The target is a ParB/Sulfiredoxin domain-containing protein from the Terrabacteria group.

Target sequence: MRREDLVTHDAQIARVHEIMAVYESMGIAVQYSLRGVPLHDLIATQDAIEREKYPLVLQHVRDGDLNVPIIVEEHFIDDAEVRYVLDGHCRTRAMIELGHSRIEAYVLFSPAGTFNSNFIAVARKYGNIRVKDLKMV

Starting nanobody, numbered sequentially along the chain: QVQLVESGGALVQPGGSLRLSCAASGFPVRFFNIRWYRQAPGKEREWVAGMYPFGDSTSYEDSVKGRFTISRDDARNTVYLQMNSLKPEDTAVYYCNVEGFGDYWGQGTQVTVSS

Folding the sequences together gives this model.
């Protein structure tokens, strides 16, 4: 992964709006907020982190070249906040390894507390594994 | 609504190349976990290659590493699998899968590697 391949702040907010537009097309009203979220409870929506990419992402995070907020969905399940990473699994893992407890995120949510999201099913398919516990392949 | 149409499957000689396409309509594919699977006769469907959302990373099954490349053209909303140095054991029906906002599969395209 080269420096020119890094996601930019402008690209990330554009991704947020595109995701919201997809949900709107499905009849689902979703809002977002930019805020810090705890790292240790973030649930993955992919099954692994790429072994070859991760060292490069870690170096850019450490160097301050990659500080773009991640994207998560927030749902309330059994009276607890559950957050699923939609984009930024490597950045999340890197922040954990560097000893941080929180990460900046665009948090997608519904005022109703949850919404019809297939990402809940995707995460369940992979065992509701937290990003900190993802294997590297 | 959402449709995936695979194409590019053919009969090809060992050592040859093919490029499979998966044209998507209804949603931008860049929001999905994008995967190619294959299923040979009498065998279970197996994962071949994957690309995570927004083009961040790719992964490959060991037997295709270095020979196959997954890619995405966001302007055409199309996923590709470039297959080089094809072997008879690559013979299968190839399926594209996108997973994210929903779970979508194409109908498959037949690849046959035979002299």
């Amino acid at each position: 992964m080269r420096r020119e391949d890094l996601v930019t702040h402008d690209a990330q907010i554009a991704r947020v709006h595109e995701i919201m537009a997809v949900y709107e097309s499905m009849g689902i009203a979703v809002q977002y907020s930019l805020r810090g979220v705890p790292l240790h409870d973030l649930i993955a929506t992919q099954d692994a982190i790429e072994r070859e990419k991760y060292p490069l992402v870690l170096q850019h995070v450490r160097d301050g070249d990659l500080n773009v907020p991640i994207i998560v969905e927030e749902h309330f399940i059994d009276d607890a906040e559950v957050r699923y990473v939609l984009d930024g699994h490597c950045r999340t893992r890197a922040m954990i390894e560097l000893g941080h407890s929180r990460i900046e995120a665009y948090v997608l949510f519904s005022p109703a507390g949850t919404f019809n999201s297939n990402f809940i099913a995707v995460a369940r398919k992979y065992g509701n594994i937290r990003v900190k516990d993802l294997k590297m392949v | 609504q959402v449709q995936l149409v695979e194409s590019g499957g053919a009969l090809v000689q060992p050592g040859g190349s093919l490029r499979l396409s998966c044209a998507a309509s209804g949603f931008p594919v860049r929001f999905f976990n994008i995967r190619w699977y294959r299923q040979a006769p009498g065998k279970e469907r197996e994962w071949v290659a994957g690309m995570y959302p927004f083009g961040d990373s790719t992964s490959y099954e060991d037997s295709v590493k270095g020979r196959f490349t997954i890619s995405r053209d966001d302007a055409r909303n199309t996923v590709y699998l470039q297959m080089n140095s094809l072997k008879p054991e690559d013979t299968a029906v190839y399926y594209c899968n996108v997973e994210g906002f929903g779970d979508y599969w194409g109908q498959g395209t037949q690849v046959t590697v035979s002299s």

All structures here are computed, and the effect of each change is inferred from them rather than measured.

## Design 1: Asn33 to Glu, Ser57 to Asp

In the starting nanobody, the first template, Asn33 of CDR1 hydrogen-bonds to the backbone of the target's Thr45, and Ser57 of CDR2 rests against its Glu50 and Lys53. With both made acidic, predicted affinity is lower.

Glu33 reaches the target's Lys125 and Tyr126, while Asp57 bonds with its Gln46 and Lys53 but sits near the like-charged Glu50. The binder shifts and loses backbone hydrogen bonds to the target's Arg15 and Glu50, which may outweigh the new salt bridges.

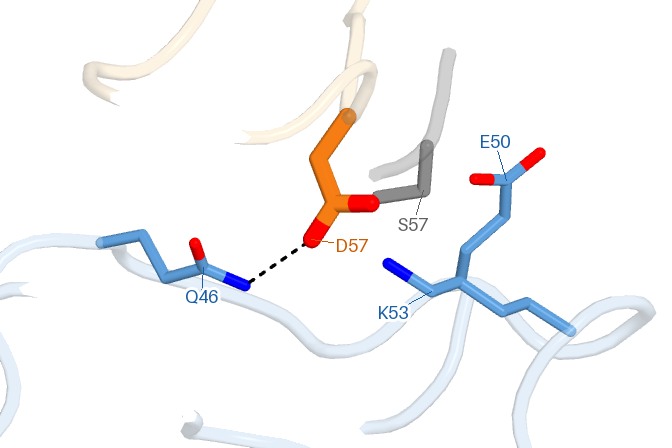
Ser57 to Asp beside the target's Gln46, Glu50 and Lys53, with the old side chain gray, the new one orange and target residues blue. Here and below, any dashes link polar atoms that lie close in one sampled model; a bond that most other predictions lack is treated as absent in the text.

## Design 2: Asp103 to Glu

Asp103 in CDR3 only grazes the target's Asn118. Lengthening it leaves predicted affinity essentially unchanged, and the template stays. Glu103 brushes the target's Asn118 and Lys125, probably too lightly to matter.

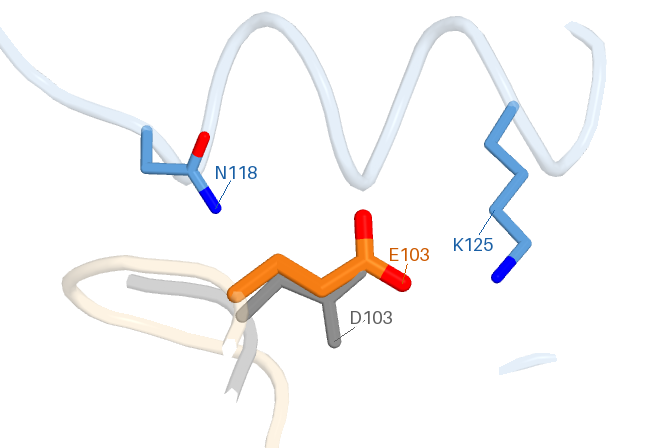
Asp103 to Glu, with the target's Asn118 and Lys125.

## Design 3: Pro53 to Leu, Asp103 to Glu

Pro53 in CDR2 makes slight contact with the target's Leu86, as Asp103 does with its Asn118. Predicted affinity is higher, and both changes enter the template.

Leu53 packs against the target's Leu86, and Glu103 now forms a salt bridge with its Lys125. Since Glu103 alone made little difference, the leucine's hydrophobic contact is the likelier cause, although the two may work together.

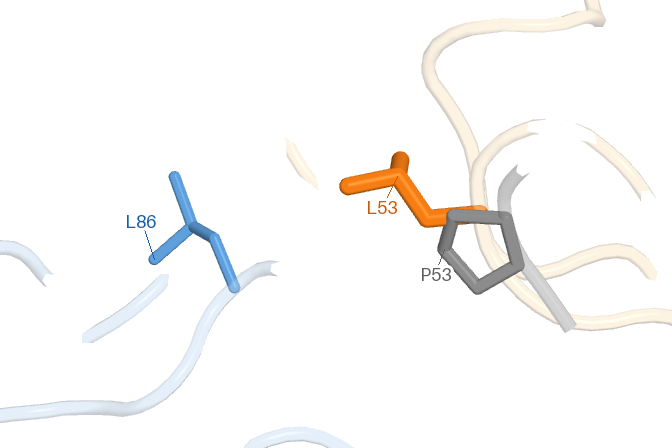
Pro53 to Leu, with the target's Leu86.

## Design 4: Tyr52 to Thr, Gly100 to Lys

Tyr52 in CDR2 lies against the target's Gln46 and hydrogen-bonds to its Asp47, while the backbone of Gly100 in CDR3 bonds to its Asn118. This pair of changes gives much lower predicted affinity.

The binder can no longer be placed reliably, so new contacts cannot be read. Threonine may be too short to replace the tyrosine, or lysine may bring unwelcome charge near the target's Lys125.

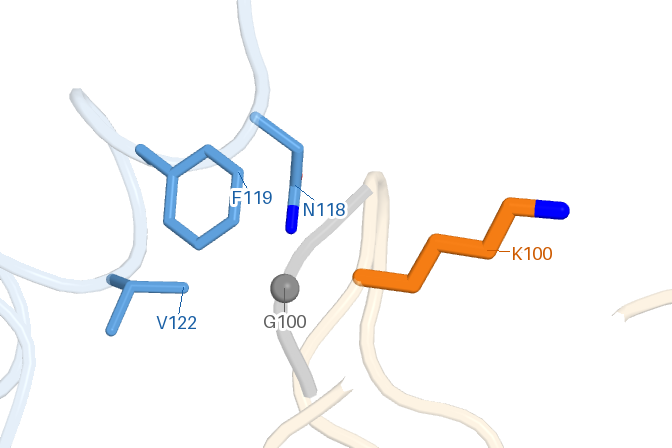
Gly100 to Lys, laid onto the template's pose, with the target's Asn118, Phe119 and Val122.

## Design 5: Leu53 to Ile

The binder's Leu53 packs against the target's Leu86. Its isomer gives about the same predicted affinity, so leucine stays. Ile53 leans on the target's Phe119 instead, apparently trading one hydrophobic contact for a comparable one.

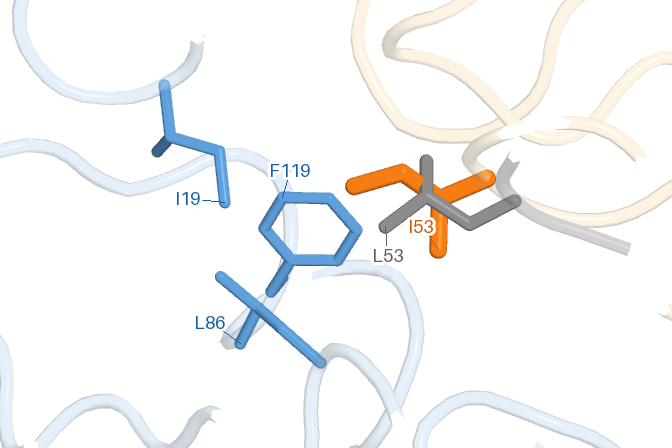
Leu53 to Ile, with the target's Ile19, Leu86 and Phe119.

## Design 6: Gly100 to Ile

The binder's Gly100 meets the target through its backbone hydrogen bond to Asn118. Predicted affinity hardly moves with isoleucine here, and the template keeps glycine.

Ile100 only skims that asparagine. The binder's Glu99 takes over the backbone bond while letting go of the target's Tyr126. The loop seems able to accommodate a side chain, so bulk at this position is unlikely to explain Design 4 alone.

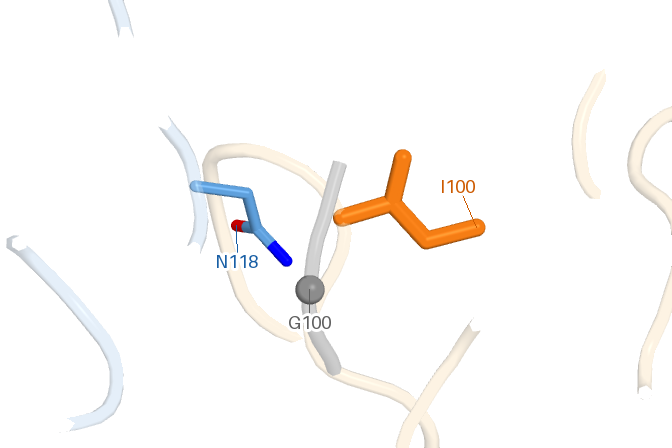
Gly100 to Ile near the target's Asn118, with the old binder laid onto the new pose.

## Design 7: Gly102 to Gln

Gly102 in CDR3 has only a glancing contact with the target's Asn118. The change makes no clear difference to predicted affinity and is not kept. Gln102 reaches the target's Met26, but a flexible polar side chain may gain little from lying against methionine.

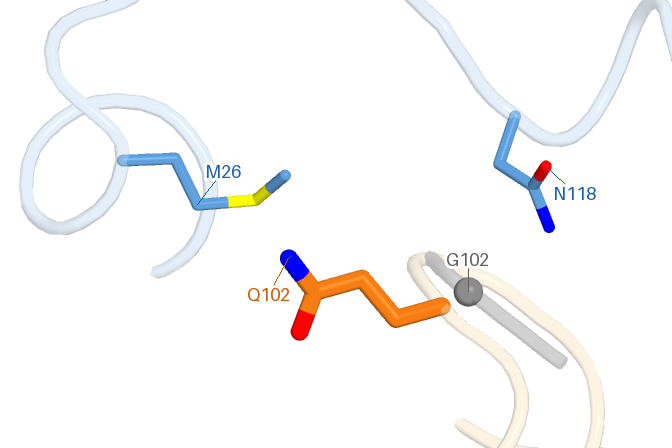
Gly102 to Gln, with the target's Met26 and Asn118.

## Design 8: Asp56 to Tyr

Asp56 in CDR2 forms a salt bridge with the target's Arg15 and a backbone hydrogen bond with its Lys53, while sitting close to its acidic Asp87. Tyrosine lowers predicted affinity.

Tyr56 packs on the target's Arg15 and Asp87, and the binder's Phe54 loses its contact with both. Losing the salt bridge and displacing that neighbor probably cost more than is gained by removing the charge repulsion.

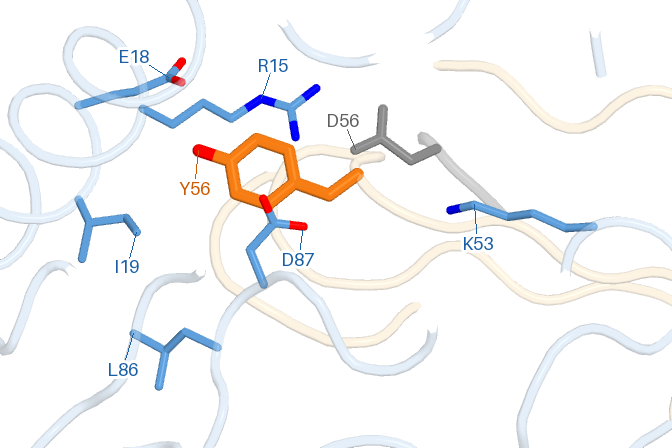
Asp56 to Tyr, with target residues including Arg15, Lys53 and Asp87.

## Design 9: Phe31 to Leu, Glu99 to Gln

Phe31 in CDR1 packs against the target's Glu18 and Val22. Glu99 in CDR3 touches the target's Val122, hydrogen-bonds to its Tyr126 and forms a salt bridge with its Lys125. Together the changes raise predicted affinity, and this design becomes the template.

Leu31 keeps only the contact with the target's Glu18, and Gln99 only the hydrogen bond to its Tyr126. These sparser contacts do not explain the gain, and neither change can be credited separately.

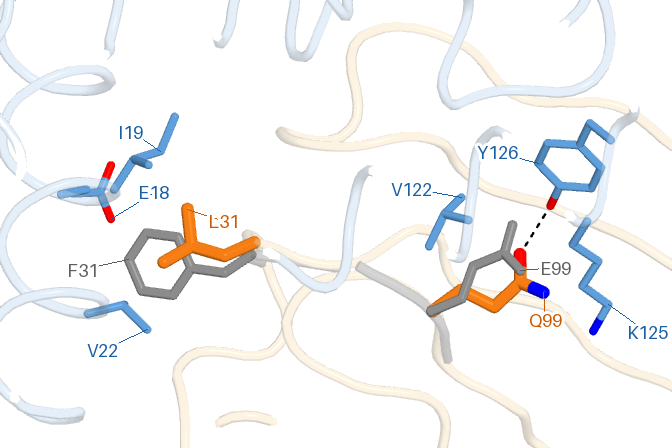
Phe31 to Leu and Glu99 to Gln, with target residues including Glu18, Val22, Lys125 and Tyr126.

## Design 10: Leu53 to His

In the current template, the binder's Leu53 packs against both Leu86 and Phe119 of the target. Predicted affinity is much lower with histidine.

His53 leaves both partners and makes only faint contact with the target's Asp87 and His89. Given that isoleucine was tolerated, this spot appears to favor an aliphatic side chain over a polar ring.

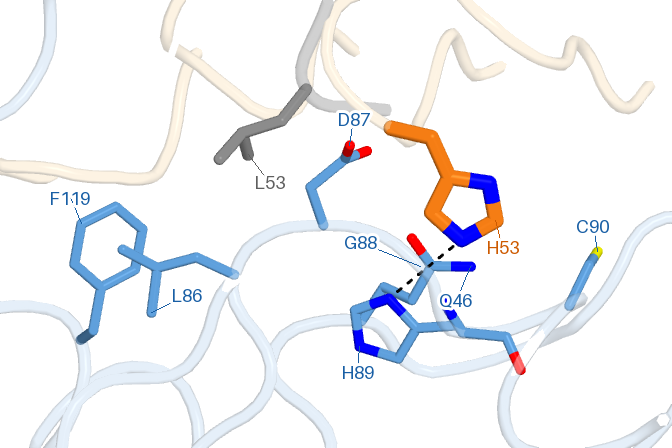
Leu53 to His, with target residues including Leu86, Asp87, His89 and Phe119.

## Design 11: Leu31 to Arg

The binder's Leu31 rests on Glu18, in a target helix. Arginine here brings a large drop in predicted affinity.

Arg31 lies on the target's Val22 without forming a salt bridge to Glu18, and the binder's Leu53 loses contact with the target's Phe119. An unpaired charge on a hydrophobic surface is a plausible cause, since leucine and phenylalanine both serve here.

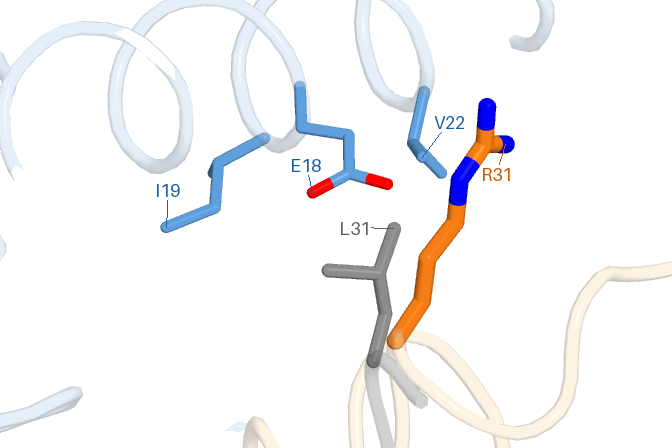
Leu31 to Arg, with the target's Glu18, Ile19 and Val22.

## Design 12: Phe54 to Trp, Asp56 to Glu

Phe54 in CDR2 packs against the target's Arg15, Ile19 and Asp87, and the binder's Asp56 pairs with the same arginine. Enlarging both leaves predicted affinity about level, and the template stands.

Trp54 keeps the target's Arg15 and Asp87 but loses Ile19. Glu56 retains the salt bridge and adds another with the target's Lys53. Preserving an aromatic ring and an acid seems sufficient, though a gain and a loss could be cancelling.

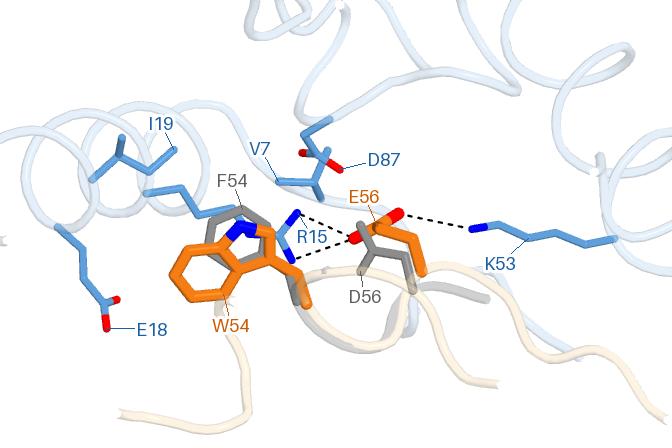
Phe54 to Trp and Asp56 to Glu, with target residues including Arg15, Ile19, Lys53 and Asp87.

## Design 13: Asp56 to Asn, Phe101 to Met

The binder's Asp56 carries the salt bridge to the target's Arg15, and Phe101 in CDR3 sits among the target's Ile19, Val22, Tyr23, Met26 and Phe119. The resulting predicted affinity is far lower.

Asn56 hydrogen-bonds to the target's Asp87 but has no charge to pair with Arg15. Met101 keeps the hydrophobic partners except Met26, perhaps filling the space less well than a ring. Either change could be responsible.

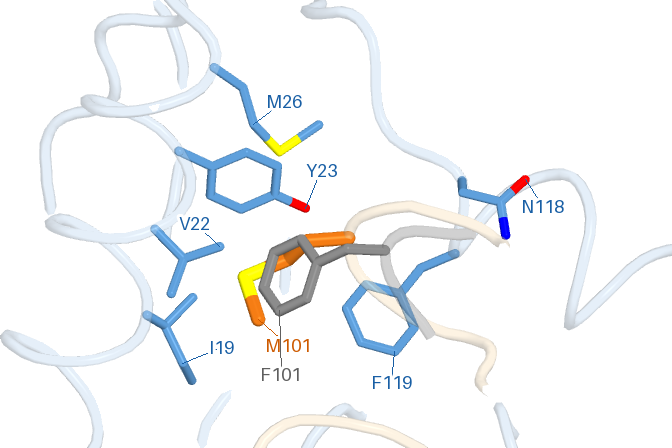
Phe101 to Met, with target residues including Ile19, Val22, Tyr23, Met26 and Phe119.

## Design 14: Ser59 to Ile

Ser59 in CDR2 is just within reach of Val137, the last residue of the target sequence. With isoleucine, predicted affinity is higher, and the change joins the template.

Ile59 packs against that valine, and the added hydrophobic contact probably accounts for the gain. The binder's Asn33 and Tyr52 also pick up hydrogen bonds to the target's Tyr126 and Ala48 backbone, respectively, although its Gly100 loses the bond to the target's Asn118.

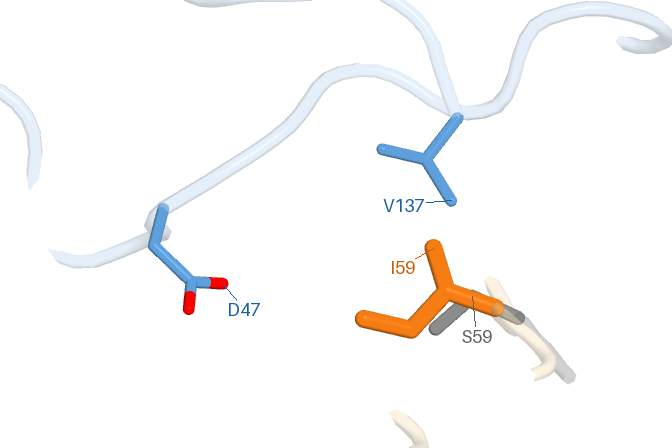
Ser59 to Ile, with the target's Asp47 and Val137.

## Design 15: Phe101 to Tyr, Gly102 to Ala

The binder's Phe101 now packs against the target's Val22, Tyr23, Met26 and Phe119, while its Gly102 grazes the target's Asn118. Lower predicted affinity follows.

Tyr101 holds on to only the target's Met26, and Ala102 has no consistent partner. The hydroxyl may be poorly suited to this hydrophobic patch. The earlier tolerance of Gln102 also points toward the tyrosine, though it is not tested alone.

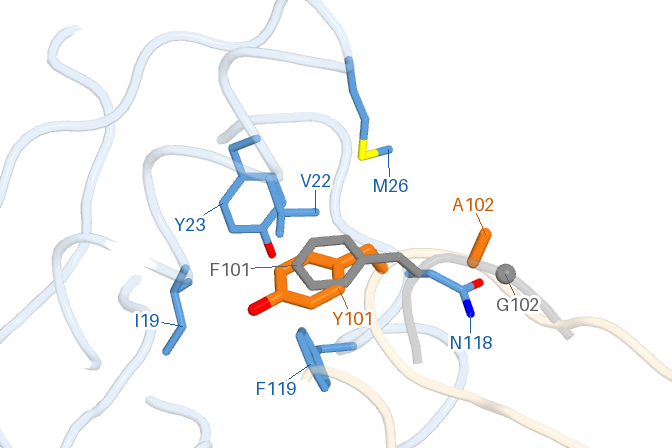
Phe101 to Tyr and Gly102 to Ala, with target residues including Val22, Tyr23, Met26 and Phe119.

## Design 16: Arg30 to Asn, Phe54 to Glu

Arg30 in CDR1 forms a salt bridge with the target's Glu18 while lying near its like-charged Arg15. The binder's Phe54 packs on the target's Arg15, Ile19 and Asp87. Predicted affinity falls sharply.

Asn30 retains only slight contact. Glu54 moves toward the target's Asp87, Gly88 and His89, hydrogen-bonding to His89 and the Cys90 backbone, and the binder's Asp56 loses its salt bridge to the target's Arg15. The new bonds apparently cannot replace the lost ion pairs and aromatic packing.

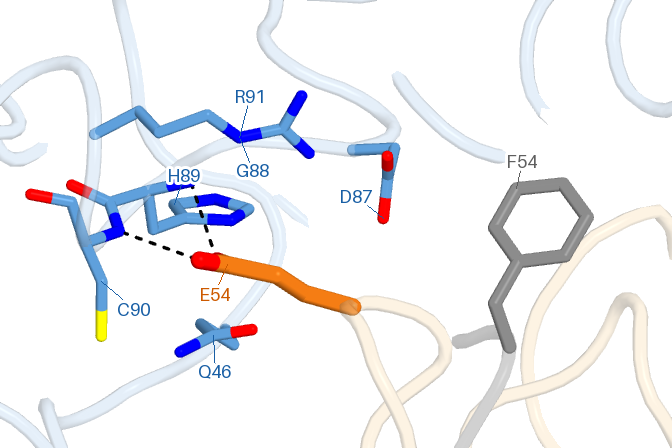
Phe54 to Glu near the target's Asp87, Gly88, His89 and Cys90, with the old binder laid onto the new pose.

## What the predictions favor

Design 14 is the best overall, with a confidently modelled interface and much higher predicted affinity than the start. It carries Phe31 to Leu, Pro53 to Leu, Ser59 to Ile, Glu99 to Gln and Asp103 to Glu.

Final sequence: QVQLVESGGALVQPGGSLRLSCAASGFPVRLFNIRWYRQAPGKEREWVAGMYLFGDSTIYEDSVKGRFTISRDDARNTVYLQMNSLKPEDTAVYYCNVQGFGEYWGQGTQVTVSS

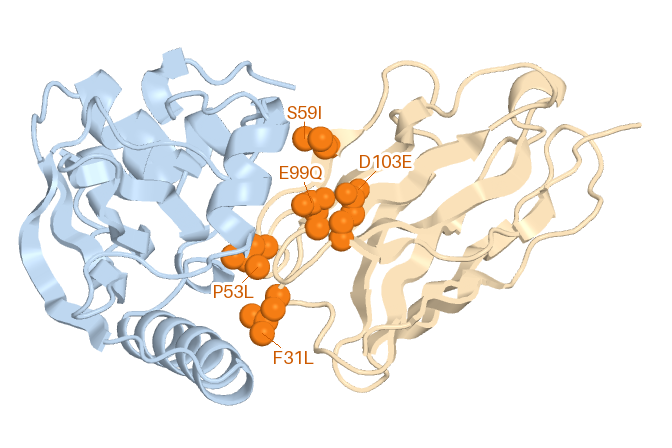
The final complex, with the target pale blue, the binder pale orange and side chains that differ from the start as orange spheres.

The predictions favor hydrophobic side chains at several binder positions: leucine or isoleucine at 53 for the target's Leu86 and Phe119, isoleucine at 59 for its Val137, and leucine at 31 against its Glu18. Phenylalanine at 101 appears best suited to the target's patch around Val22, Tyr23 and Met26.

The target's Arg15 seems to want an aromatic ring at binder position 54 and an acid at 56. The best design also keeps Arg30 for the target's Glu18, Asn33 for its Thr45, Tyr52 for its Gln46 and Asp47, and Gln99 and Glu103 for its Lys125, although their separate contributions are uncertain.

The predictions argue against histidine at binder position 53, arginine at 31 and removing the acid at 56, and more tentatively against replacing the rings at 52 and 101 or putting an acid at 54. Extra salt bridges and hydrogen bonds bring no predicted gain where they come at the expense of established contacts.